Student: How can an antibody grip a site where greasy side chains lie among acidic ones? The target is an MmcQ/YjbR family DNA-binding protein from a Chloroflexota bacterium.

Target: MTVEDAARLALALPEVNEGTRFGHRTWFVAGQGFAWERPLSKADVRRLGGEPPPEGPLLAVRVANLEEKEVLMMDPPHGFFDIEHFRGYPAVLVRLQLVDEDLLKMALVEAWHACAPPSLAAVAPPRPLRREG

Starting Fv: VH: DVQLQESGPSLVKPSQTLSLTCSVTGDSIKNSVNSWIRKFPGNRLEYMGYVRDDGRTNYNPSLKSRISITRDTSKNQYYLDLNSVTTEDTATYYCANRPPRYWGQGTLVTVSA VL: DIVLTQSPATLSVTPGNSVSLSCRASQSVTFALHWYQQKSHESPRLLIKYISLRSSGIPSRFSGSGSGTDFTLSINSVETEDFGMYFCQQFRGFVFTFGGGTKLEIK

Folding the sequences together gives this model.
Amino acid sequence: MTVEDAARLALALPEVNEGTRFGHRTWFVAGQGFAWERPLSKADVRRLGGEPPPEGPLLAVRVANLEEKEVLMMDPPHGFFDIEHFRGYPAVLVRLQLVDEDLLKMALVEAWHACAPPSLAAVAPPRPLRREG
Amino acid sequence: DVQLQESGPSLVKPSQTLSLTCSVTGDSIKNSVNSWIRKFPGNRLEYMGYVRDDGRTNYNPSLKSRISITRDTSKNQYYLDLNSVTTEDTATYYCANRPPRYWGQGTLVTVSA
Amino acid sequence: DIVLTQSPATLSVTPGNSVSLSCRASQSVTFALHWYQQKSHESPRLLIKYISLRSSGIPSRFSGSGSGTDFTLSINSVETEDFGMYFCQQFRGFVFTFGGGTKLEIK
Repeated sequence: MTVEDAARLALALPEVNEGTRFGHRTWFVAGQGFAWERPLSKADVRRLGGEPPPEGPLLAVRVANLEEKEVLMMDPPHGFFDIEHFRGYPAVLVRLQLVDEDLLKMALVEAWHACAPPSLAAVAPPRPLRREG
Repeated sequence: DVQLQESGPSLVKPSQTLSLTCSVTGDSIKNSVNSWIRKFPGNRLEYMGYVRDDGRTNYNPSLKSRISITRDTSKNQYYLDLNSVTTEDTATYYCANRPPRYWGQGTLVTVSA
Repeated sequence: DIVLTQSPATLSVTPGNSVSLSCRASQSVTFALHWYQQKSHESPRLLIKYISLRSSGIPSRFSGSGSGTDFTLSINSVETEDFGMYFCQQFRGFVFTFGGGTKLEIK
């Protein structure tokens, strides 16, 4: 996946616009950044404890809350990881070179829901409607 | 190579406390989230709760008033206490870690007078 | 709480045929939806994690799909070793929720 692929997936969600925050491309819903480019700082790399820094573009995505982040990080999907800077903050990083496209799409939908106001969420996201059985 | 093993009584009387131990080898329990899950007769699974790597716990709301999950990191063990059991608590009890990738073999606990 | 409803409760199949097992959530769930297999007298085994990713060592005849509230485990060309119970599982909040299970049995 590329940053342009991530942008396409994010912009397909309702009421999303692209801007910048702290010099990085950021996707907003109702003024809330739910996904953004997040290269590692030198401090972030140092905190990896000697492991080589990840190659390629990194995307930060919101998670609904710290409990859901905790469960996600217990056995994260390929390409998903956390950094010390995000301690106590409901967001994770995604290595775009490694992530499965369907999984990135699902993560962006979830990030959008984490940030969208309830009134917008009620009318909005591309989830299959359950048919009456 | 992580292995988990449940131990404890196979028979508990109603109103007593069910107490189980999970012994873990191959990794420290401080490195993962450690949980208890039970399977009722009729094959229904219920996630009971977990203890985090930092020692904090989260419990299934249906059990919140009766359950306690604790650990002893020096023994690499964690524990289930379920208070005030009834015959409806008869189940096979599993310990598991990393949600839930590694499972113990399970231990059948019968609650009967 | 989110309820996961699995259907059918029992699915009879001749080995060699393909089947699909349904898991439906009472409201939308995260992508942390997993599938487990449990054979008689064994512990559950993780088959599929995050809707569609096979766990290590799981044969390619198993696949998962779905989104929102509707999820499917597919078994292409069922083998005799595949008979047993299948459970879907999700988390939201602090609690993992399991479906009621589908028993896959020989026809």

Tutor: It must cover the nonpolar surface while leaving the carboxylates water or polar partners. Every structure and binding outcome here is predicted, and none is measured. Numbering is sequential along each chain; antibody residues are marked heavy or light, and the rest are the target's.

Student: Is binding preserved with light p.Leu53Ile + p.Gly93Ser?

Tutor: Preserved and improved, by prediction, so this becomes the running best. In CDR-L2, light Ile53 rests on Leu103, which leucine only grazed. Light Ser93 loses glycine's faint contacts in CDR-L3. Closer packing may help, but the edits aren't separated.

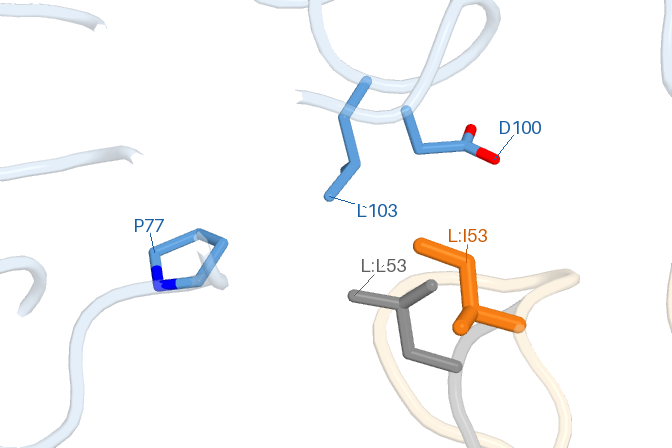
Light p.Leu53Ile near Pro77, Asp100 and Leu103, with the old side chain gray, the new orange and the target blue. In every panel, a dashed line is a polar contact in that particular model; the text follows the consensus of the predictions, so the two can differ.

Student: Is heavy p.Arg52Asn + light p.Phe96Leu expected to enhance or reduce affinity?

Tutor: Expected to reduce it. Short, neutral heavy Asn52 loses CDR-H2's salt bridge to Glu70, and light Leu96 in CDR-L3 leaves Val71, where the ring packed. Either loss could matter.

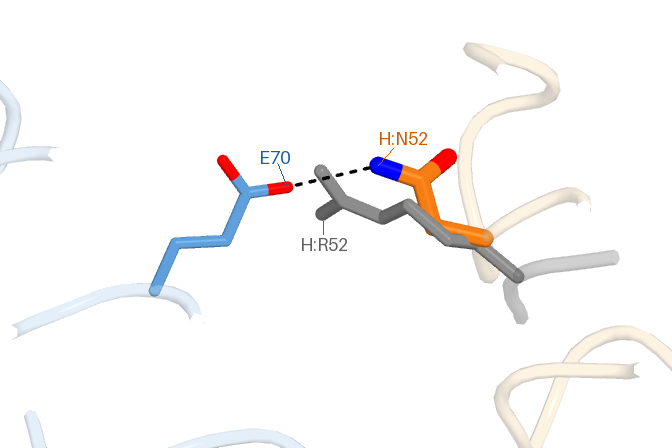
Heavy p.Arg52Asn near Glu70.

Student: Is light p.Phe31Val + p.Tyr50Val stronger or weaker than the running best?

Tutor: Much weaker, as modelled. Light Phe31 in CDR-L1 covered Leu72, Leu103, Met106, Ala107 and Glu110. Light Tyr50 in CDR-L2 lay against Pro77 and Leu103 and hydrogen-bonded to Asp75's backbone. The variant cannot be placed reliably, perhaps because valines are too short to replace these rings.

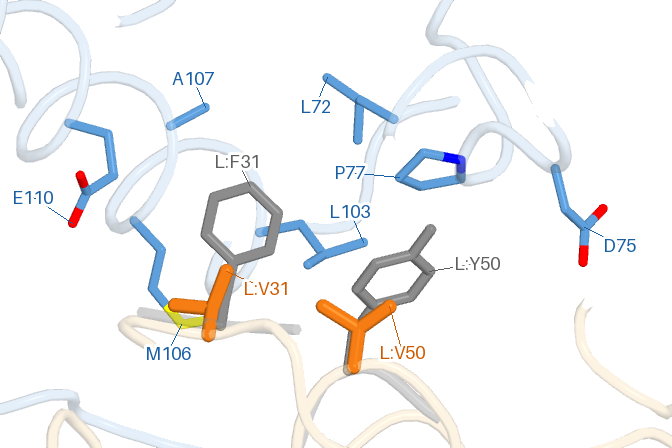
Light p.Phe31Val + p.Tyr50Val, overlaid on the earlier pose, near Leu72, Asp75, Pro77, Leu103 and Met106.

Student: Does binding hold with light p.Thr30Gly + p.Ala32Leu?

Tutor: It holds, with a large predicted gain, and both edits carry forward. In CDR-L1, light Gly30 gives up most of threonine's contact with Glu110, while light Leu32 just reaches Leu72. Light Arg92 regains a salt bridge to Glu110, despite nearing positive Arg127, and light Ser28 hydrogen-bonds to Arg127. The benefit may therefore be indirect.

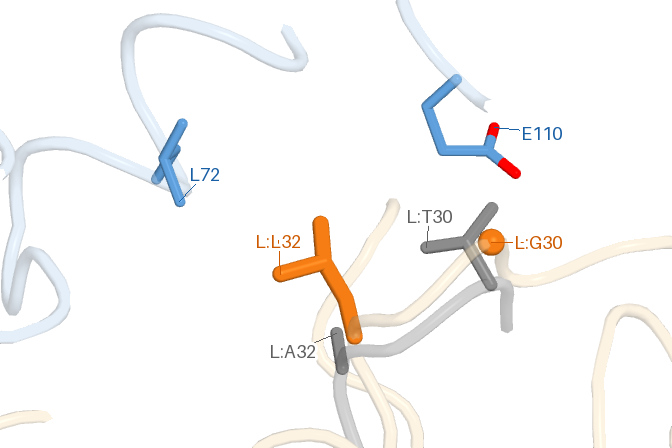
Light p.Thr30Gly + p.Ala32Leu near Leu72 and Glu110.

Student: Should heavy p.Arg52Tyr + light p.Phe31Ile raise or lower affinity?

Tutor: It is expected to lower it sharply. Heavy Tyr52 touches Glu70 and Met74 but has no charge for a salt bridge. Light Ile31 keeps only Leu103 and Met106 from the ring's patch.

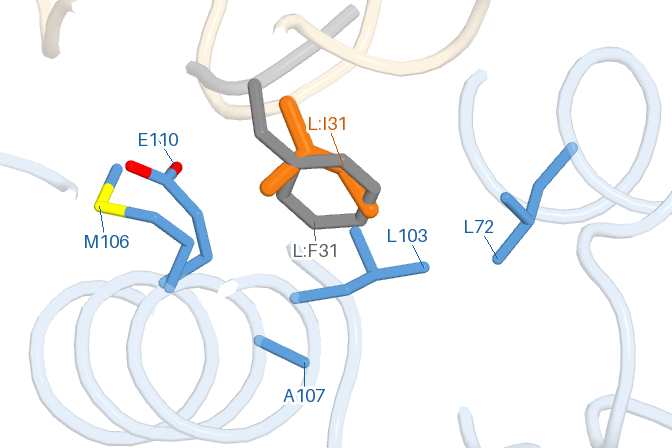
Light p.Phe31Ile near Leu72, Leu103, Met106, Ala107 and Glu110.

Student: Which describes heavy p.Arg101Lys + light p.Ile53Tyr, stronger or weaker?

Tutor: Weaker, by prediction. Heavy Lys101 loses CDR-H3's salt bridge to Asp75. Light Tyr53 goes beyond isoleucine's contact with Asp100, adding hydrogen bonds and packing on Leu103 and Met106. However, light Phe31 and Tyr50 lose Leu103, so it may be displacing its neighbors.

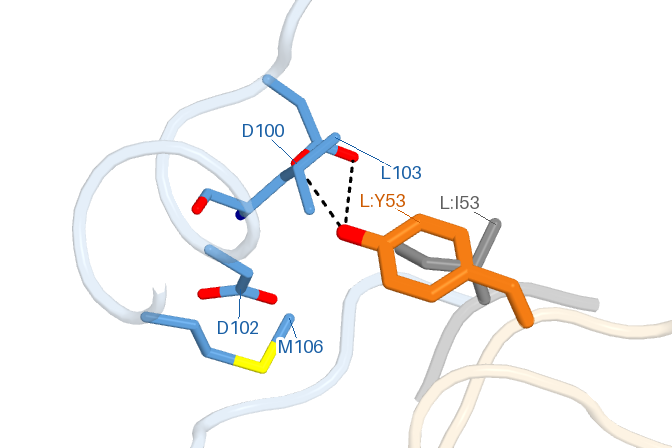
Light p.Ile53Tyr near Asp100, Asp102, Leu103 and Met106.

Student: Is binding preserved with light p.Gly30Val + p.Phe91Tyr?

Tutor: No, predicted binding falls steeply. Light Val30 packs against Glu110, which light Phe31 loses. In CDR-L3, light Tyr91 meets Asp75 instead of Val71, giving up a well-matched nonpolar contact.

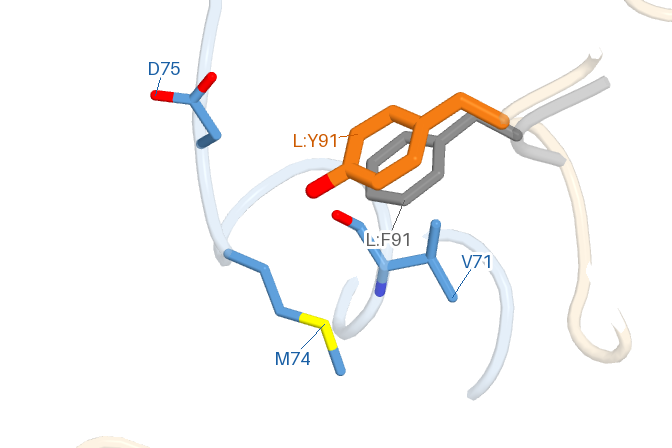
Light p.Phe91Tyr near Val71, Met74 and Asp75.

Student: Is light p.Phe31Ile + p.Phe91Tyr enhancing or reducing?

Tutor: Expected to be strongly reducing. Light Ile31 retains only Met106, and light Tyr91 merely brushes Val71. Both nonpolar patches are less covered, which probably explains the drop.

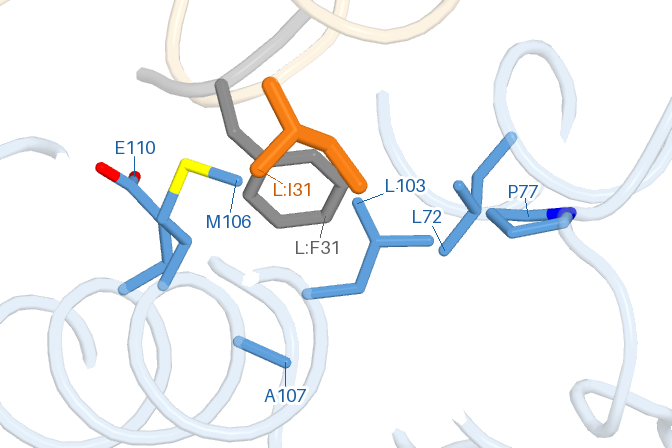
Light p.Phe31Ile near Leu72, Leu103, Met106, Ala107 and Glu110.

Student: Does heavy p.Arg101Lys + light p.Ser93Tyr make a stronger or weaker binder?

Tutor: A weaker one, as computed. Light Tyr93 packs and hydrogen-bonds with Glu68, where serine only skimmed Glu67. But heavy Lys101 again misses Asp75, and light Ser28 releases Arg127. Both steps with this lysine suggest that arginine's reach matters, though neither isolates it.

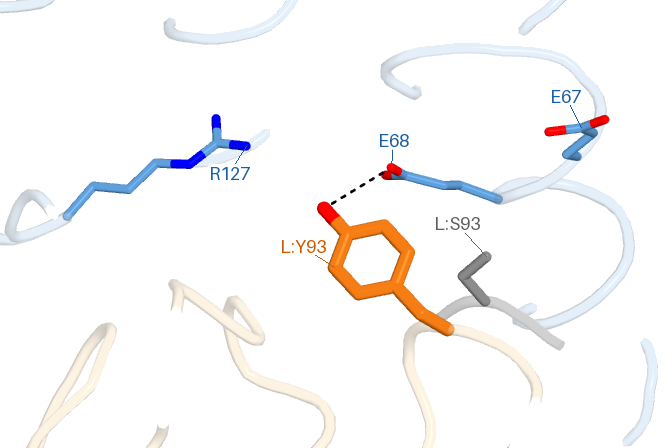
Light p.Ser93Tyr near Glu67, Glu68 and Arg127.

Student: Does binding hold with heavy p.Arg52Lys + light p.Phe31Leu?

Tutor: No, it is predicted to decline. Heavy Lys52 keeps the Glu70 salt bridge, while light Leu31 retains only Ala107. That makes the missing ring the likelier cause.

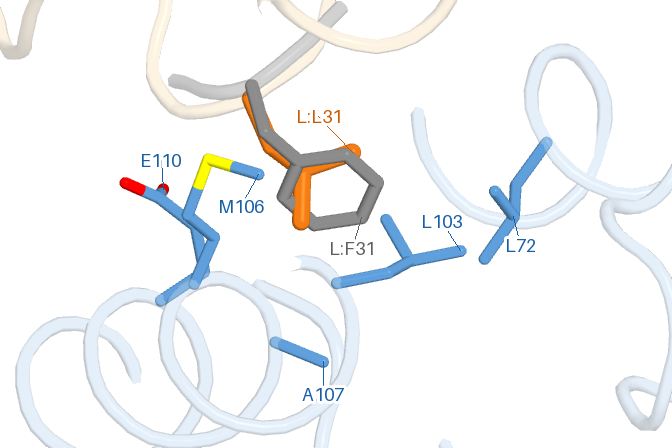
Light p.Phe31Leu near Leu72, Leu103, Met106, Ala107 and Glu110.

Student: Should light p.Ser28Ala + p.Tyr50Ser + p.Phe91Asn raise or lower affinity?

Tutor: It is expected to lower it greatly. Light Ala28 has no hydroxyl for Arg127. Light Ser50 loses the Asp75 backbone bond and most of the ring's packing, though light Asn91 still meets Val71. The antibody shifts position, with light Phe31 reaching Pro77 and Phe80.

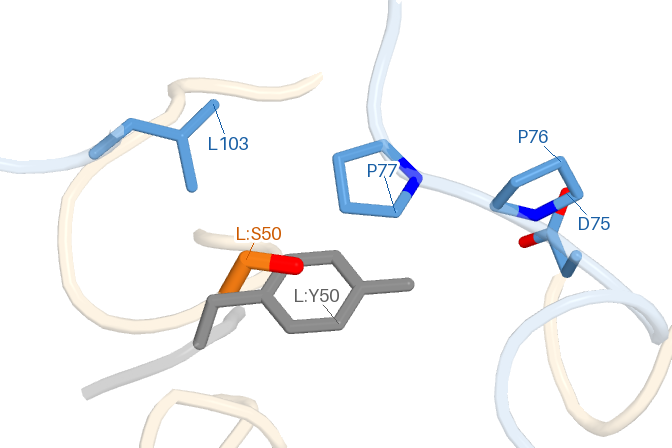
Light p.Tyr50Ser near Asp75, Pro76, Pro77 and Leu103.

Student: Is heavy p.Tyr50Trp + light p.Phe31Val stronger or weaker?

Tutor: Far weaker, by prediction. Heavy Trp50 in CDR-H2 touches Met74 as tyrosine did, though heavy Arg52 packs less against Glu70. Light Val31 reaches only Leu103 and Met106, again suggesting that a small side chain cannot span this patch.

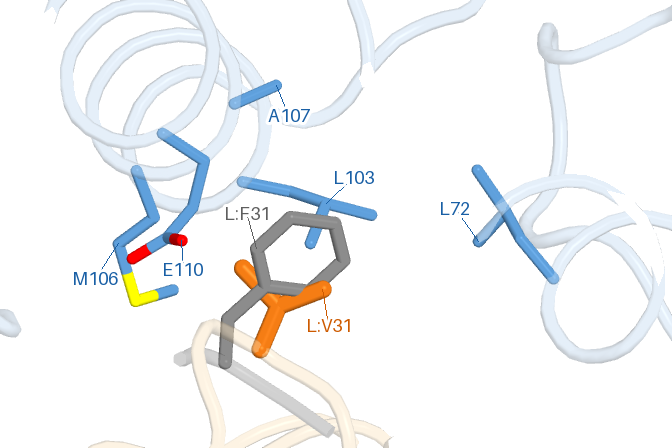
Light p.Phe31Val near Leu72, Leu103, Met106, Ala107 and Glu110.

Student: Is binding preserved with light p.Tyr50Trp + p.Phe91Tyr?

Tutor: Yes, essentially preserved in the model, and the running best stays. Light Trp50 loses the Asp75 backbone bond but keeps Pro77 and Leu103 and adds Pro76. Light Tyr91 now holds Val71 and hydrogen-bonds to the backbones of Val71 and Asp75. Its effect seems to depend on its neighbors.

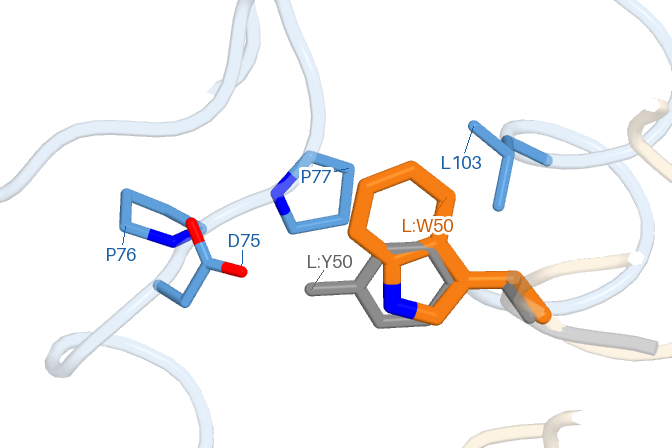
Light p.Tyr50Trp near Asp75, Pro76, Pro77 and Leu103.

Student: Is light p.Tyr50Trp + p.Phe91Tyr + p.Phe94Lys enhancing or reducing?

Tutor: Expected to be neither, so it isn't kept. Light Trp50 packs as in the previous step, and light Tyr91 keeps Val71 without the hydrogen bonds. In CDR-L3, light Lys94 engages Glu67, which phenylalanine hardly reached, and salt-bridges Glu70. Adding that charge brings no evident net gain.

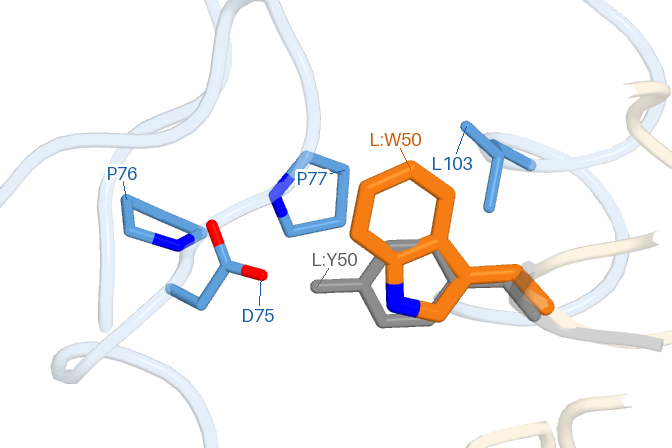
Light p.Tyr50Trp near Asp75, Pro76, Pro77 and Leu103.

Student: Which describes heavy p.Arg52Leu + light p.Arg92Tyr, stronger or weaker?

Tutor: Much weaker, as modelled. Heavy Leu52 loses the Glu70 salt bridge. Light Tyr92 in CDR-L3 still lies against Glu68 but loses the bridges to Glu68 and Glu110. Neutral side chains probably suit these acids poorly.

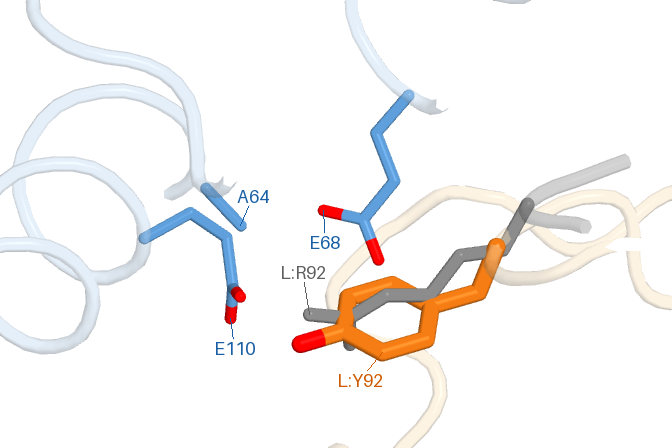
Light p.Arg92Tyr near Ala64, Glu68 and Glu110.

Student: Does binding hold with light p.Phe31Trp + p.Tyr50Gln?

Tutor: No, the predicted loss is large. Light Trp31 keeps the whole patch and adds Phe80, but light Gln50 retains only Pro77, losing Leu103 and the Asp75 backbone bond. Light Lys49's new salt bridge to Asp75 doesn't make up for it. I suspect the missing tyrosine, although tryptophan's bulk could contribute.

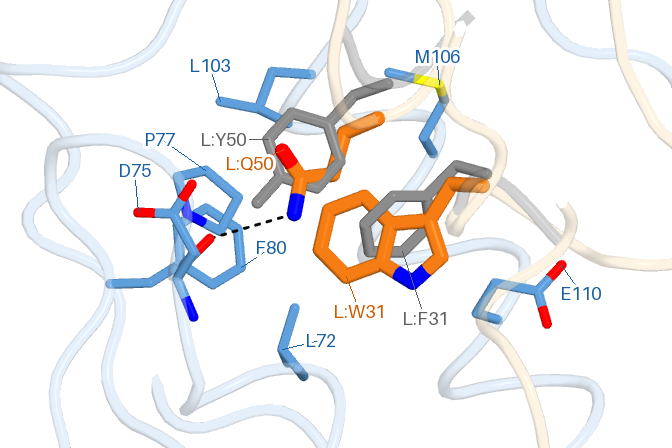
Light p.Phe31Trp + p.Tyr50Gln near Leu72, Asp75, Pro77, Phe80, Leu103 and Met106.

Student: Should heavy p.Asn34Trp + p.Pro99Leu + light p.Phe94Leu raise or lower affinity?

Tutor: It is expected to raise it, and the edits are kept. Heavy Leu99 in CDR-H3 packs against Met74 and Asp75, where proline had no lasting contact, and light Leu94 settles against Glu67. Heavy Arg98 gains a hydrogen bond to Met74's backbone, and heavy Tyr50 one to Glu70. Heavy position 34 in CDR-H1 stays off the target, so contacts don't explain any part it plays.

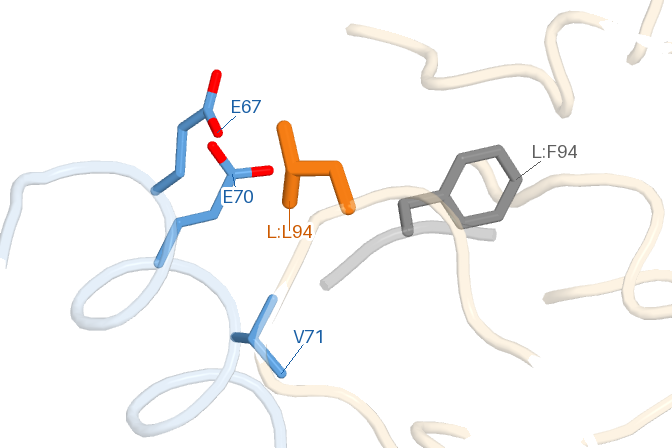
Light p.Phe94Leu near Glu67, Glu70 and Val71.

Student: Which design is best overall?

Tutor: That one, predicted to bind far better than the start, with a confidently modelled interface. It carries heavy p.Asn34Trp + p.Pro99Leu and light p.Thr30Gly + p.Ala32Leu + p.Leu53Ile + p.Gly93Ser + p.Phe94Leu.

Its sequence: VH: DVQLQESGPSLVKPSQTLSLTCSVTGDSIKNSVWSWIRKFPGNRLEYMGYVRDDGRTNYNPSLKSRISITRDTSKNQYYLDLNSVTTEDTATYYCANRLPRYWGQGTLVTVSA VL: DIVLTQSPATLSVTPGNSVSLSCRASQSVGFLLHWYQQKSHESPRLLIKYISIRSSGIPSRFSGSGSGTDFTLSINSVETEDFGMYFCQQFRSLVFTFGGGTKLEIK

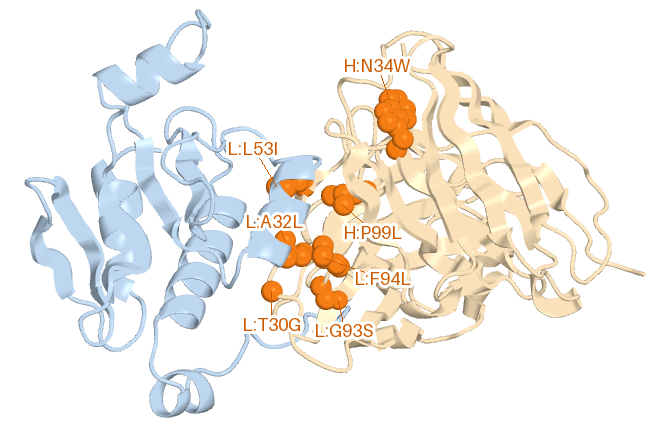
The final complex, with the target pale blue, the antibody pale orange and changed side chains as orange spheres.

Student: What does this target want from a binder?

Tutor: The predictions favor aromatic rings on its nonpolar surface: light Phe31 across Leu72, Leu103, Met106 and Ala107, light Tyr50 against Pro77, and light Phe91 and Phe96 at Val71. Tryptophan at light 50 with tyrosine at light 91 is tolerated as a pair.

They favor arginines facing the acids: heavy 52 for Glu70, heavy 101 for Asp75, and light 92 for Glu68 and Glu110. Glycine at light 30 with leucine at light 32 accompanies the largest predicted gain, and heavy Leu99 adds cover on Met74.

They disfavor aliphatic residues at light 31, nonaromatic ones at light 50, neutral replacements for those arginines, and lysine at heavy 101. Since the edits come in groups, these preferences are inferences, and a new contact is no sure gain when an established one is lost.